Mutations in a nanobody designed against a Eubacteriales Smr/MutS family protein

Target, the Smr/MutS family protein: AEMTPSQFLDRAIMGNLTQVTVIHGKGTGAVRKAVHTYLKRCKGVASFRLGRYGEGEDGVTIVALK

Starting nanobody: QVQLVESGGGVVQAGGSLRLSCAASGSTSSIVEMAWYRQAPGNVRRLVAAIITGDGSTNYEDSVRGRFTISRDNAENTVSLQMNSLKPEDTAIYYCNVLNELLSGKVGVRSWGQGTQVTVSS

The site combines a helical face, bearing target P5, F8 and R11, with the strand from target Q19 to I23. Binder G108, R110 and W112 pair with that strand through backbone hydrogen bonds, other CDR3 residues cover target P5 and F8, and the binder's N-terminus lies against target R11 to L17. Numbering is sequential along each chain, not by an antibody scheme. All structures and effects on binding come from computation rather than experiment. Each candidate mutates the working design, the best binder so far.

Candidate 1 carries S27V, L102M and R110N. In CDR1, S27 touches target M3 and F8 and hydrogen-bonds to target R11; in CDR3, L102 covers target P5 and F8, and R110 meets target I23. The variant is predicted to be less able to bind and is dropped. M102 adds target M3, but V27 keeps only target F8, N110 leaves target I23, and binder W112 loses its strand pairing. These losses probably outweigh the gain.

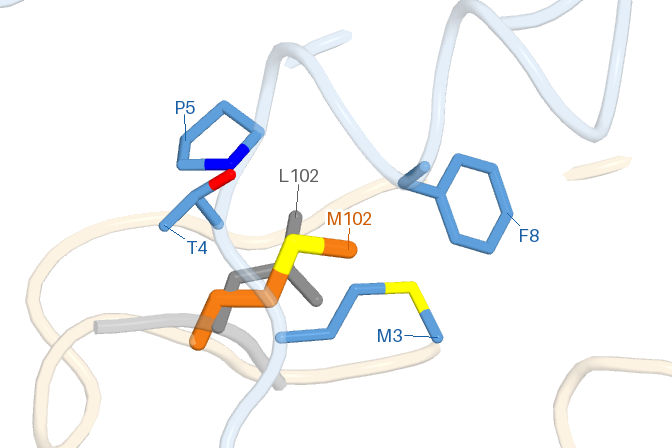
L102M near target M3, P5 and F8, with the old side chain gray, the new one orange and target residues blue. Here and below, any dashes link polar atoms that lie close in one sampled model; the text goes by what most predictions agree on, which may be fewer bonds.

Candidate 2 combines S27W, N100Y and K106H. S27 and N100 both touch target F8, while K106 grazes target I23 and H24. This binder is expected to engage far less tightly than the working design. No reliable pose emerges; two large rings may crowd target F8.

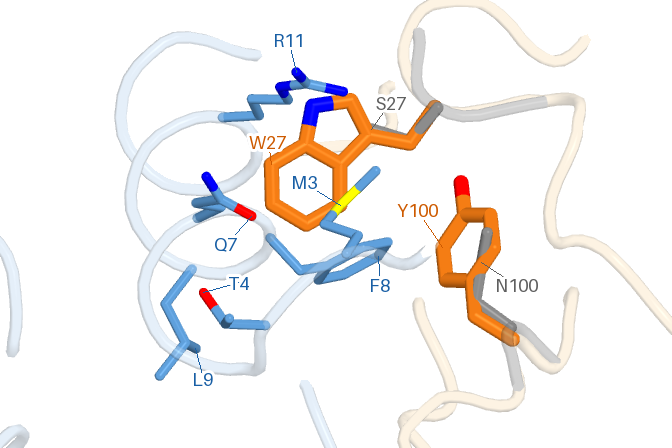
S27W and N100Y, overlaid on the working pose, near target F8 and R11.

Candidate 3 introduces S27G, L102G and L103E. The first two positions contact target F8, and L103 lies against target E2, T4 and P5. Its predicted binding falls far below the working design's. Its placement is uncertain, but stripping nonpolar cover from the helix is a plausible cause.

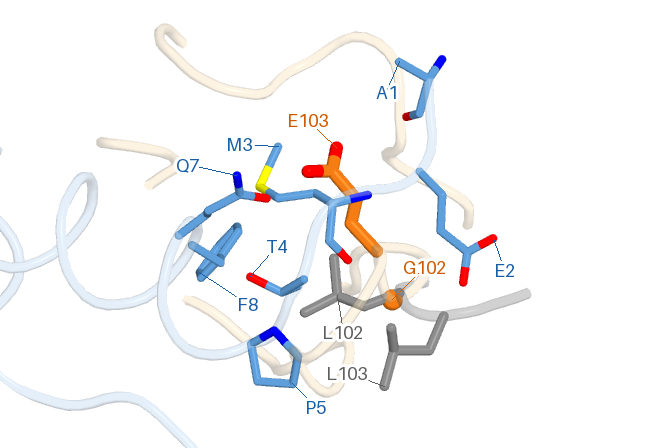
L102G and L103E, overlaid on the working pose, near target E2, P5 and F8.

Candidate 4 joins S27E, beside target R11, with V107I and V109N. V107 rests on target P5, and V109 on target F8 and V20. The variant is modelled as much less able to bind. It has no dependable pose; a polar amide at 109 may suit its hydrophobic surroundings poorly.

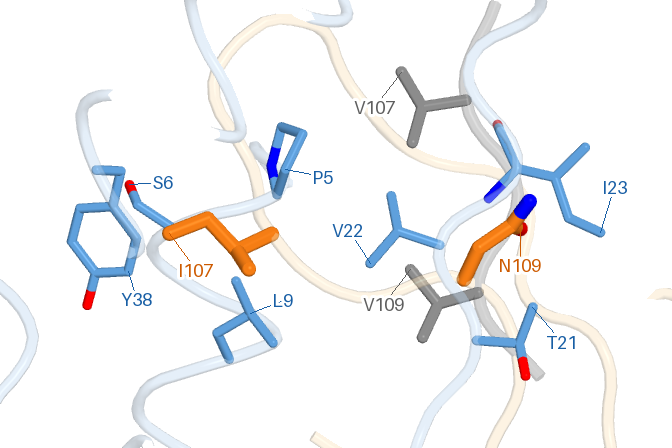
V109N and V107I, overlaid on the working pose, near target P5, L9 and V22.

Candidate 5 carries S27I, L103I and G108V, at residues that hydrogen-bond to target R11, E2 and I23, respectively. This binder is predicted to engage less tightly than the working design. V108 adds packing against target I23, but both isoleucines make only glancing contact and lose the hydrogen bonds, suggesting a looser hold around the helix.

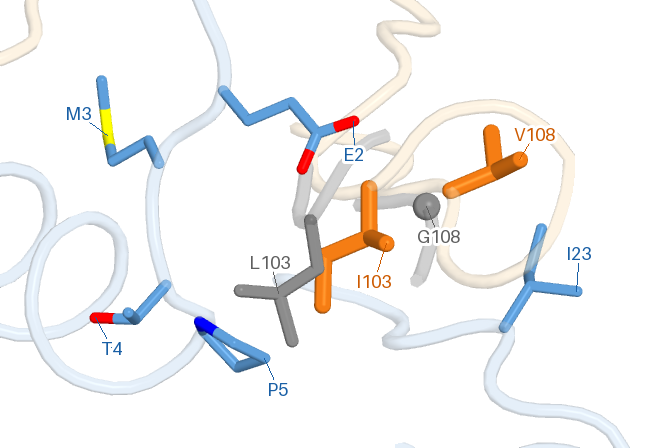
L103I and G108V near target E2, P5 and I23.

Candidate 6 combines N100I, L103I and V109I, where the original residues cover target F8, P5 and V20. Its computed binding greatly underperforms the working design's. No trustworthy contacts are available to explain this, though three isoleucines together might reshape CDR3.

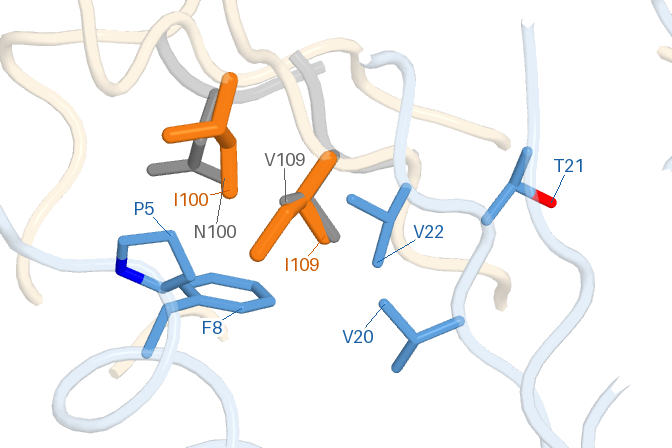
V109I and N100I near target P5, F8 and V20.

Candidate 7 introduces L103V, G108I and V109S. L103 touches target P5, G108 pairs with target I23, and V109 bridges target F8 and V20. The mutations are expected to leave the binder far less able to bind. The pose is unresolved; as in candidate 4, a polar residue at 109 may contribute.

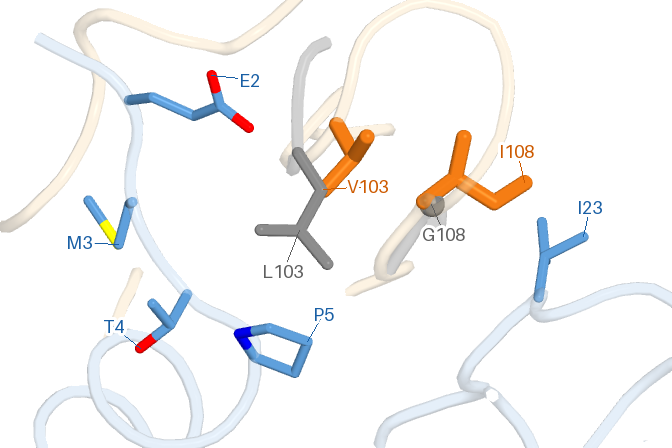
G108I and L103V, overlaid on the working pose, near target P5 and I23.

Candidate 8 carries I31S, I52A and G108S. I31 in CDR1 and I52 in CDR2 have no persistent target contact, and G108 offers only backbone to target I23. This binder is predicted to engage more tightly and becomes the working design, with all three mutations. S108 keeps the backbone bond and packs against target I23, while binder R110 stops doing so. A small side chain may fit well here, although indirect effects from S31 and A52, still outside the interface, cannot be excluded.

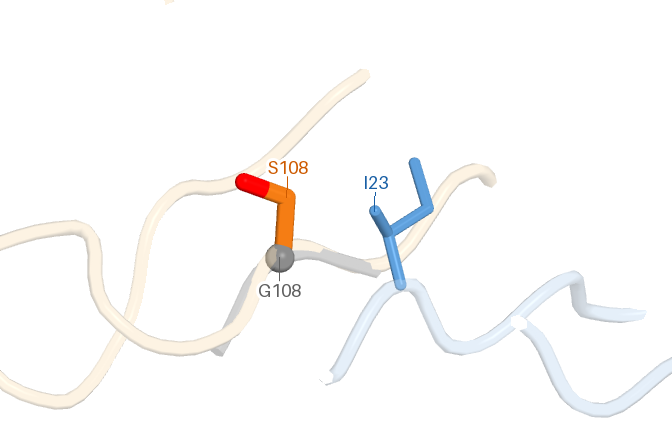
G108S beside target I23.

Candidate 9 combines S104V, V107S and S111T, at residues contacting target E2, P5 and L17, respectively. Its predicted binding falls well short of the new working design's. It cannot be placed reliably; serine at 107 may be a poor partner for the nonpolar proline ring.

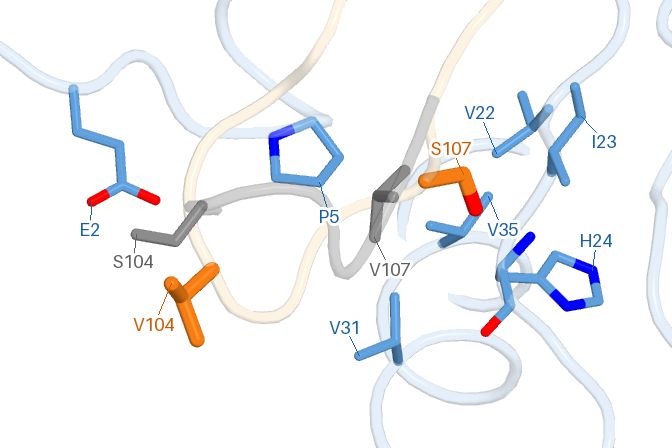
V107S and S104V, overlaid on the working pose, near target E2, P5 and I23.

Candidate 10 introduces S27D, L99P and L103I. S27 contacts target F8 and R11, L99 brushes target I23, and L103 meets target E2 and P5. The variant is modelled as far less able to bind. No convincing pose results, perhaps because proline distorts the base of CDR3.

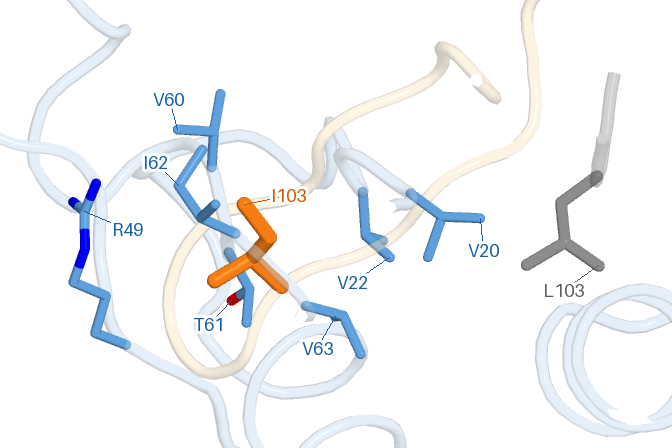
L103I, overlaid on the working pose, with target V20, V22 and I62.

Candidate 11 carries L102V, L103V and S104Y. Both leucines cover target P5, and the S104 backbone bonds to target E2. This binder is expected to engage less tightly than the working design. The valines still reach target P5, but binder V107 no longer does, and positions 103 and 104 lose their bonds to target E2. The loop probably sits less snugly.

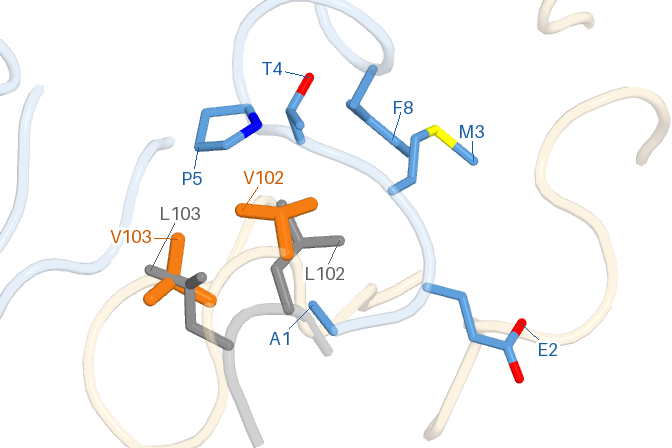
L102V and L103V near target E2, P5 and F8.

Candidate 12 combines G26Q, N100M and L103F. G26 skims target R11, N100 touches target F8, and L103 contacts target E2 and P5. Its computed binding greatly underperforms the working design's. Without a credible pose, crowding by the larger side chains is only a guess.

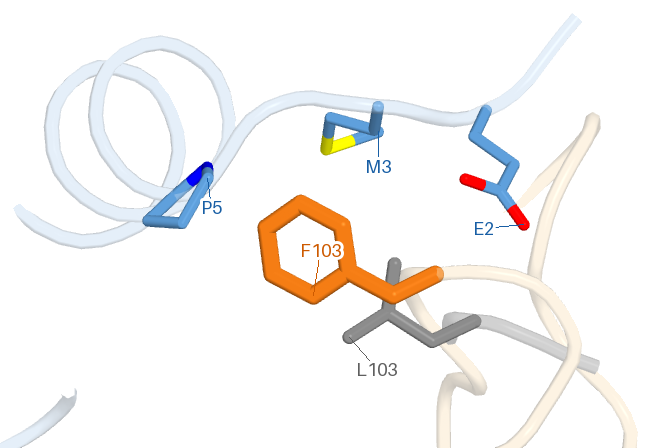
L103F near target E2, M3 and P5.

Candidate 13 introduces V32T, S104R and V109I. V32 has no lasting target contact, S104 bonds to target E2, and V109 sits on target F8 and V20. The variant is predicted to be better able to bind, and all three mutations enter the working design. R104 only grazes target E2, whereas I109 keeps valine's contacts and adds target L9 and V22; binder L102 also gains target M3. Fuller packing between helix and strand is the likeliest reason, but V109I is never tested alone and does not rescue candidate 6.

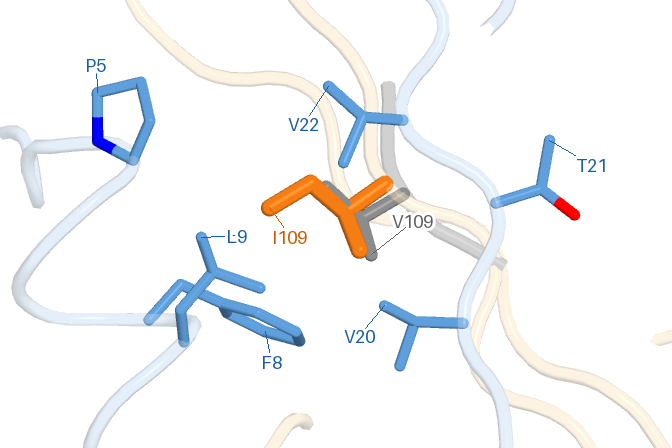
V109I among target F8, L9, V20 and V22.

Candidate 14 carries G26Q, L102V and L103I. The G26 backbone now bonds to target R11, while the leucines together cover target M3, P5 and F8. This binder is expected to engage less tightly than the working design. V102 and I103 retain that cover, adding a backbone bond to target M3, but Q26 disengages and binder V2, S27 and V107 each lose packing, which may explain the decline.

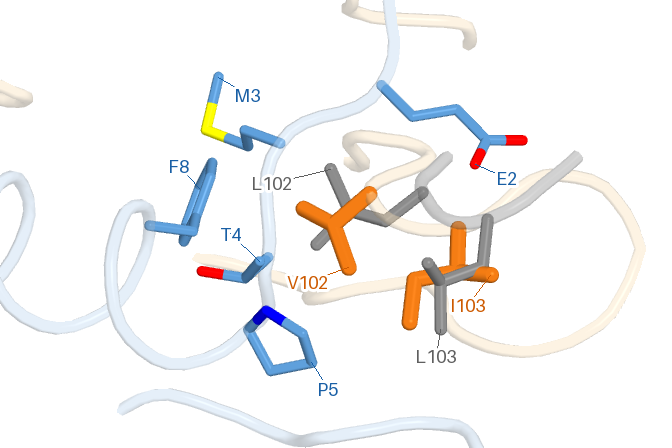
L102V and L103I near target M3, P5 and F8.

Candidate 15 combines S29F, L99Y and S111T. S29 lacks stable target contact, L99 brushes target I23, and S111 lies loosely by target L17 and V20. Its predicted binding is far below the working design's. F29 reaches target F8 and R11, and Y99 and T111 firm up the light contacts, yet binder V2 and Q3 lose their hold on target N16. Added bulk may displace the N-terminus.

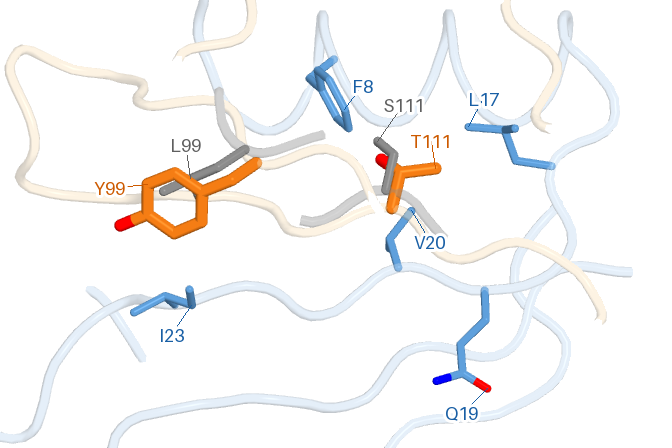
S111T and L99Y near target L17, V20 and I23.

Candidate 16 introduces N100D, L102Y and S111G. N100 and L102 rest against target F8, which S111 just reaches. The variant is modelled as much less able to bind. Its pose is indeterminate; a charge and a bulky ring beside target F8 may both be unfavorable.

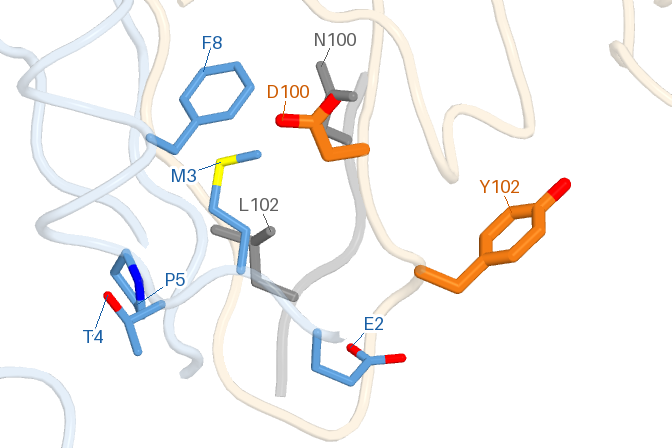
L102Y and N100D, overlaid on the working pose, near target M3, P5 and F8.

Candidate 17 carries L103A, R104W and S108M. L103 touches target P5, R104 grazes target E2, and S108 holds target I23. This binder is predicted to engage less tightly than the working design. A103 shifts to target M3 and T4, W104 reaches target P5, A34 and V35, and M108 gains no new partner. Tryptophan apparently fails to compensate for binder positions 103 and 107 leaving target P5.

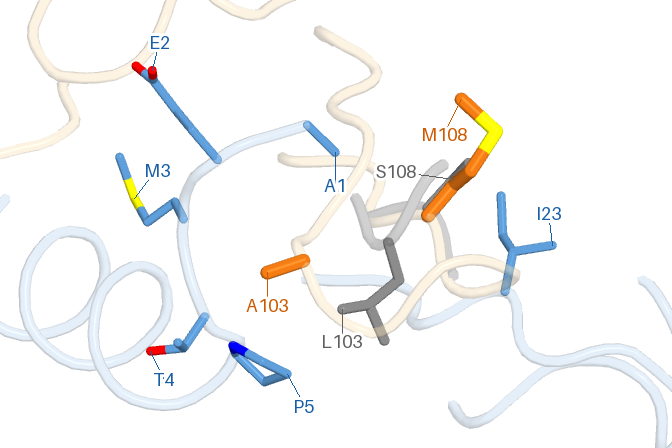
S108M and L103A near target M3, P5 and I23.

Candidate 18 combines L102S, V107F and S111F. L102 spans target M3, P5 and F8, V107 meets target P5, and S111 skims target L17 and V20. Its computed binding greatly underperforms the working design's. F107 adds target F8, and F111 packs against target A12, L17 and V20, but S102 loses leucine's packing and binder V2 loses target A12 and N16. The rings probably cannot replace those anchors.

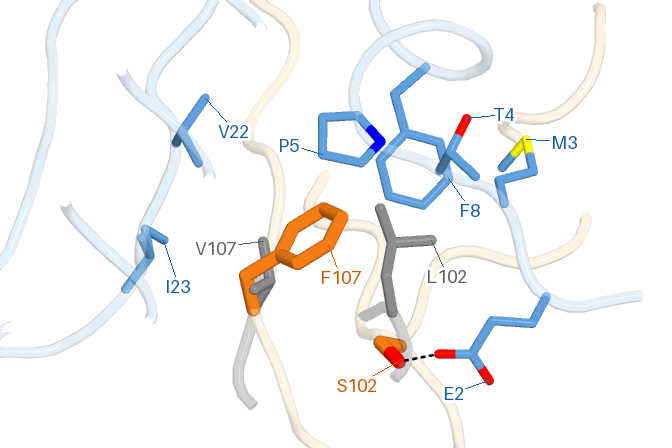
V107F and L102S near target M3, P5 and F8.

Candidate 19 introduces L102R, R104K and S111M, replacing the leucine over target P5 and F8 and light contacts with target E2 and L17. The variant is expected to be less able to bind. The pose shifts: M111 meets target I13 and L17, R102 merely skims the helix, K104 has no steady partner, and binder V2 leaves target R11. Charge at 102 or bulk at 111 could be responsible.

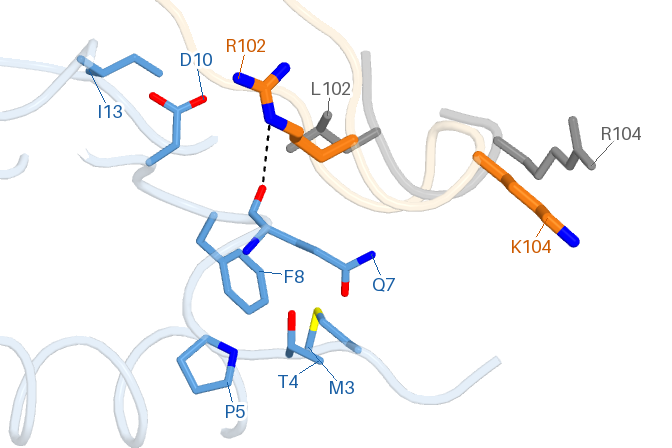
L102R and R104K near target Q7, F8 and D10.

The best design overall is candidate 13, carrying I31S, V32T, I52A, S104R, G108S and V109I. It is predicted to bind far better than the starting nanobody, with a confidently modelled interface.

Its sequence: QVQLVESGGGVVQAGGSLRLSCAASGSTSSSTEMAWYRQAPGNVRRLVAAIATGDGSTNYEDSVRGRFTISRDNAENTVSLQMNSLKPEDTAIYYCNVLNELLRGKVSIRSWGQGTQVTVSS

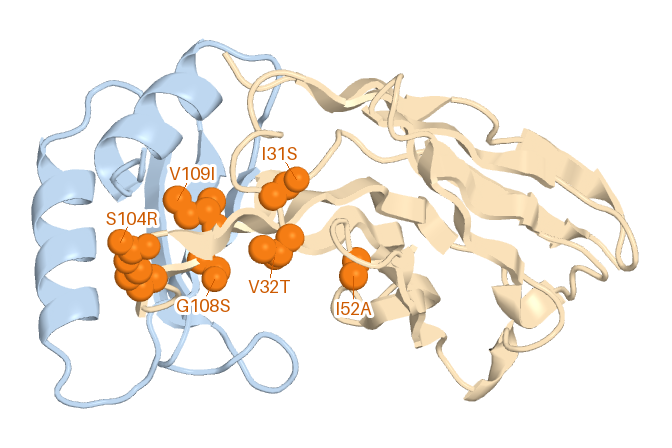
The final complex, with the target pale blue, the binder pale orange and the mutated side chains as orange spheres.

The predictions favor a binder whose positions 108, 110 and 112 pair with the target strand while its first four residues stay seated against target R11 to L17. Because mutations come in groups, individual preferences are inferences. Position 109 appears to need an aliphatic side chain, with isoleucine spanning target F8, L9, V20 and V22, and position 108 suits a small serine beside target I23. Binder L102, L103 and V107 supply nonpolar cover for target P5, while binder S27 and N100 flank target F8; every candidate altering any of these is predicted to bind worse. The predictions disfavor polar residues at 102 or 109, side chains larger than serine at 108 or 111, and new contacts gained at the expense of the binder's N-terminal hold.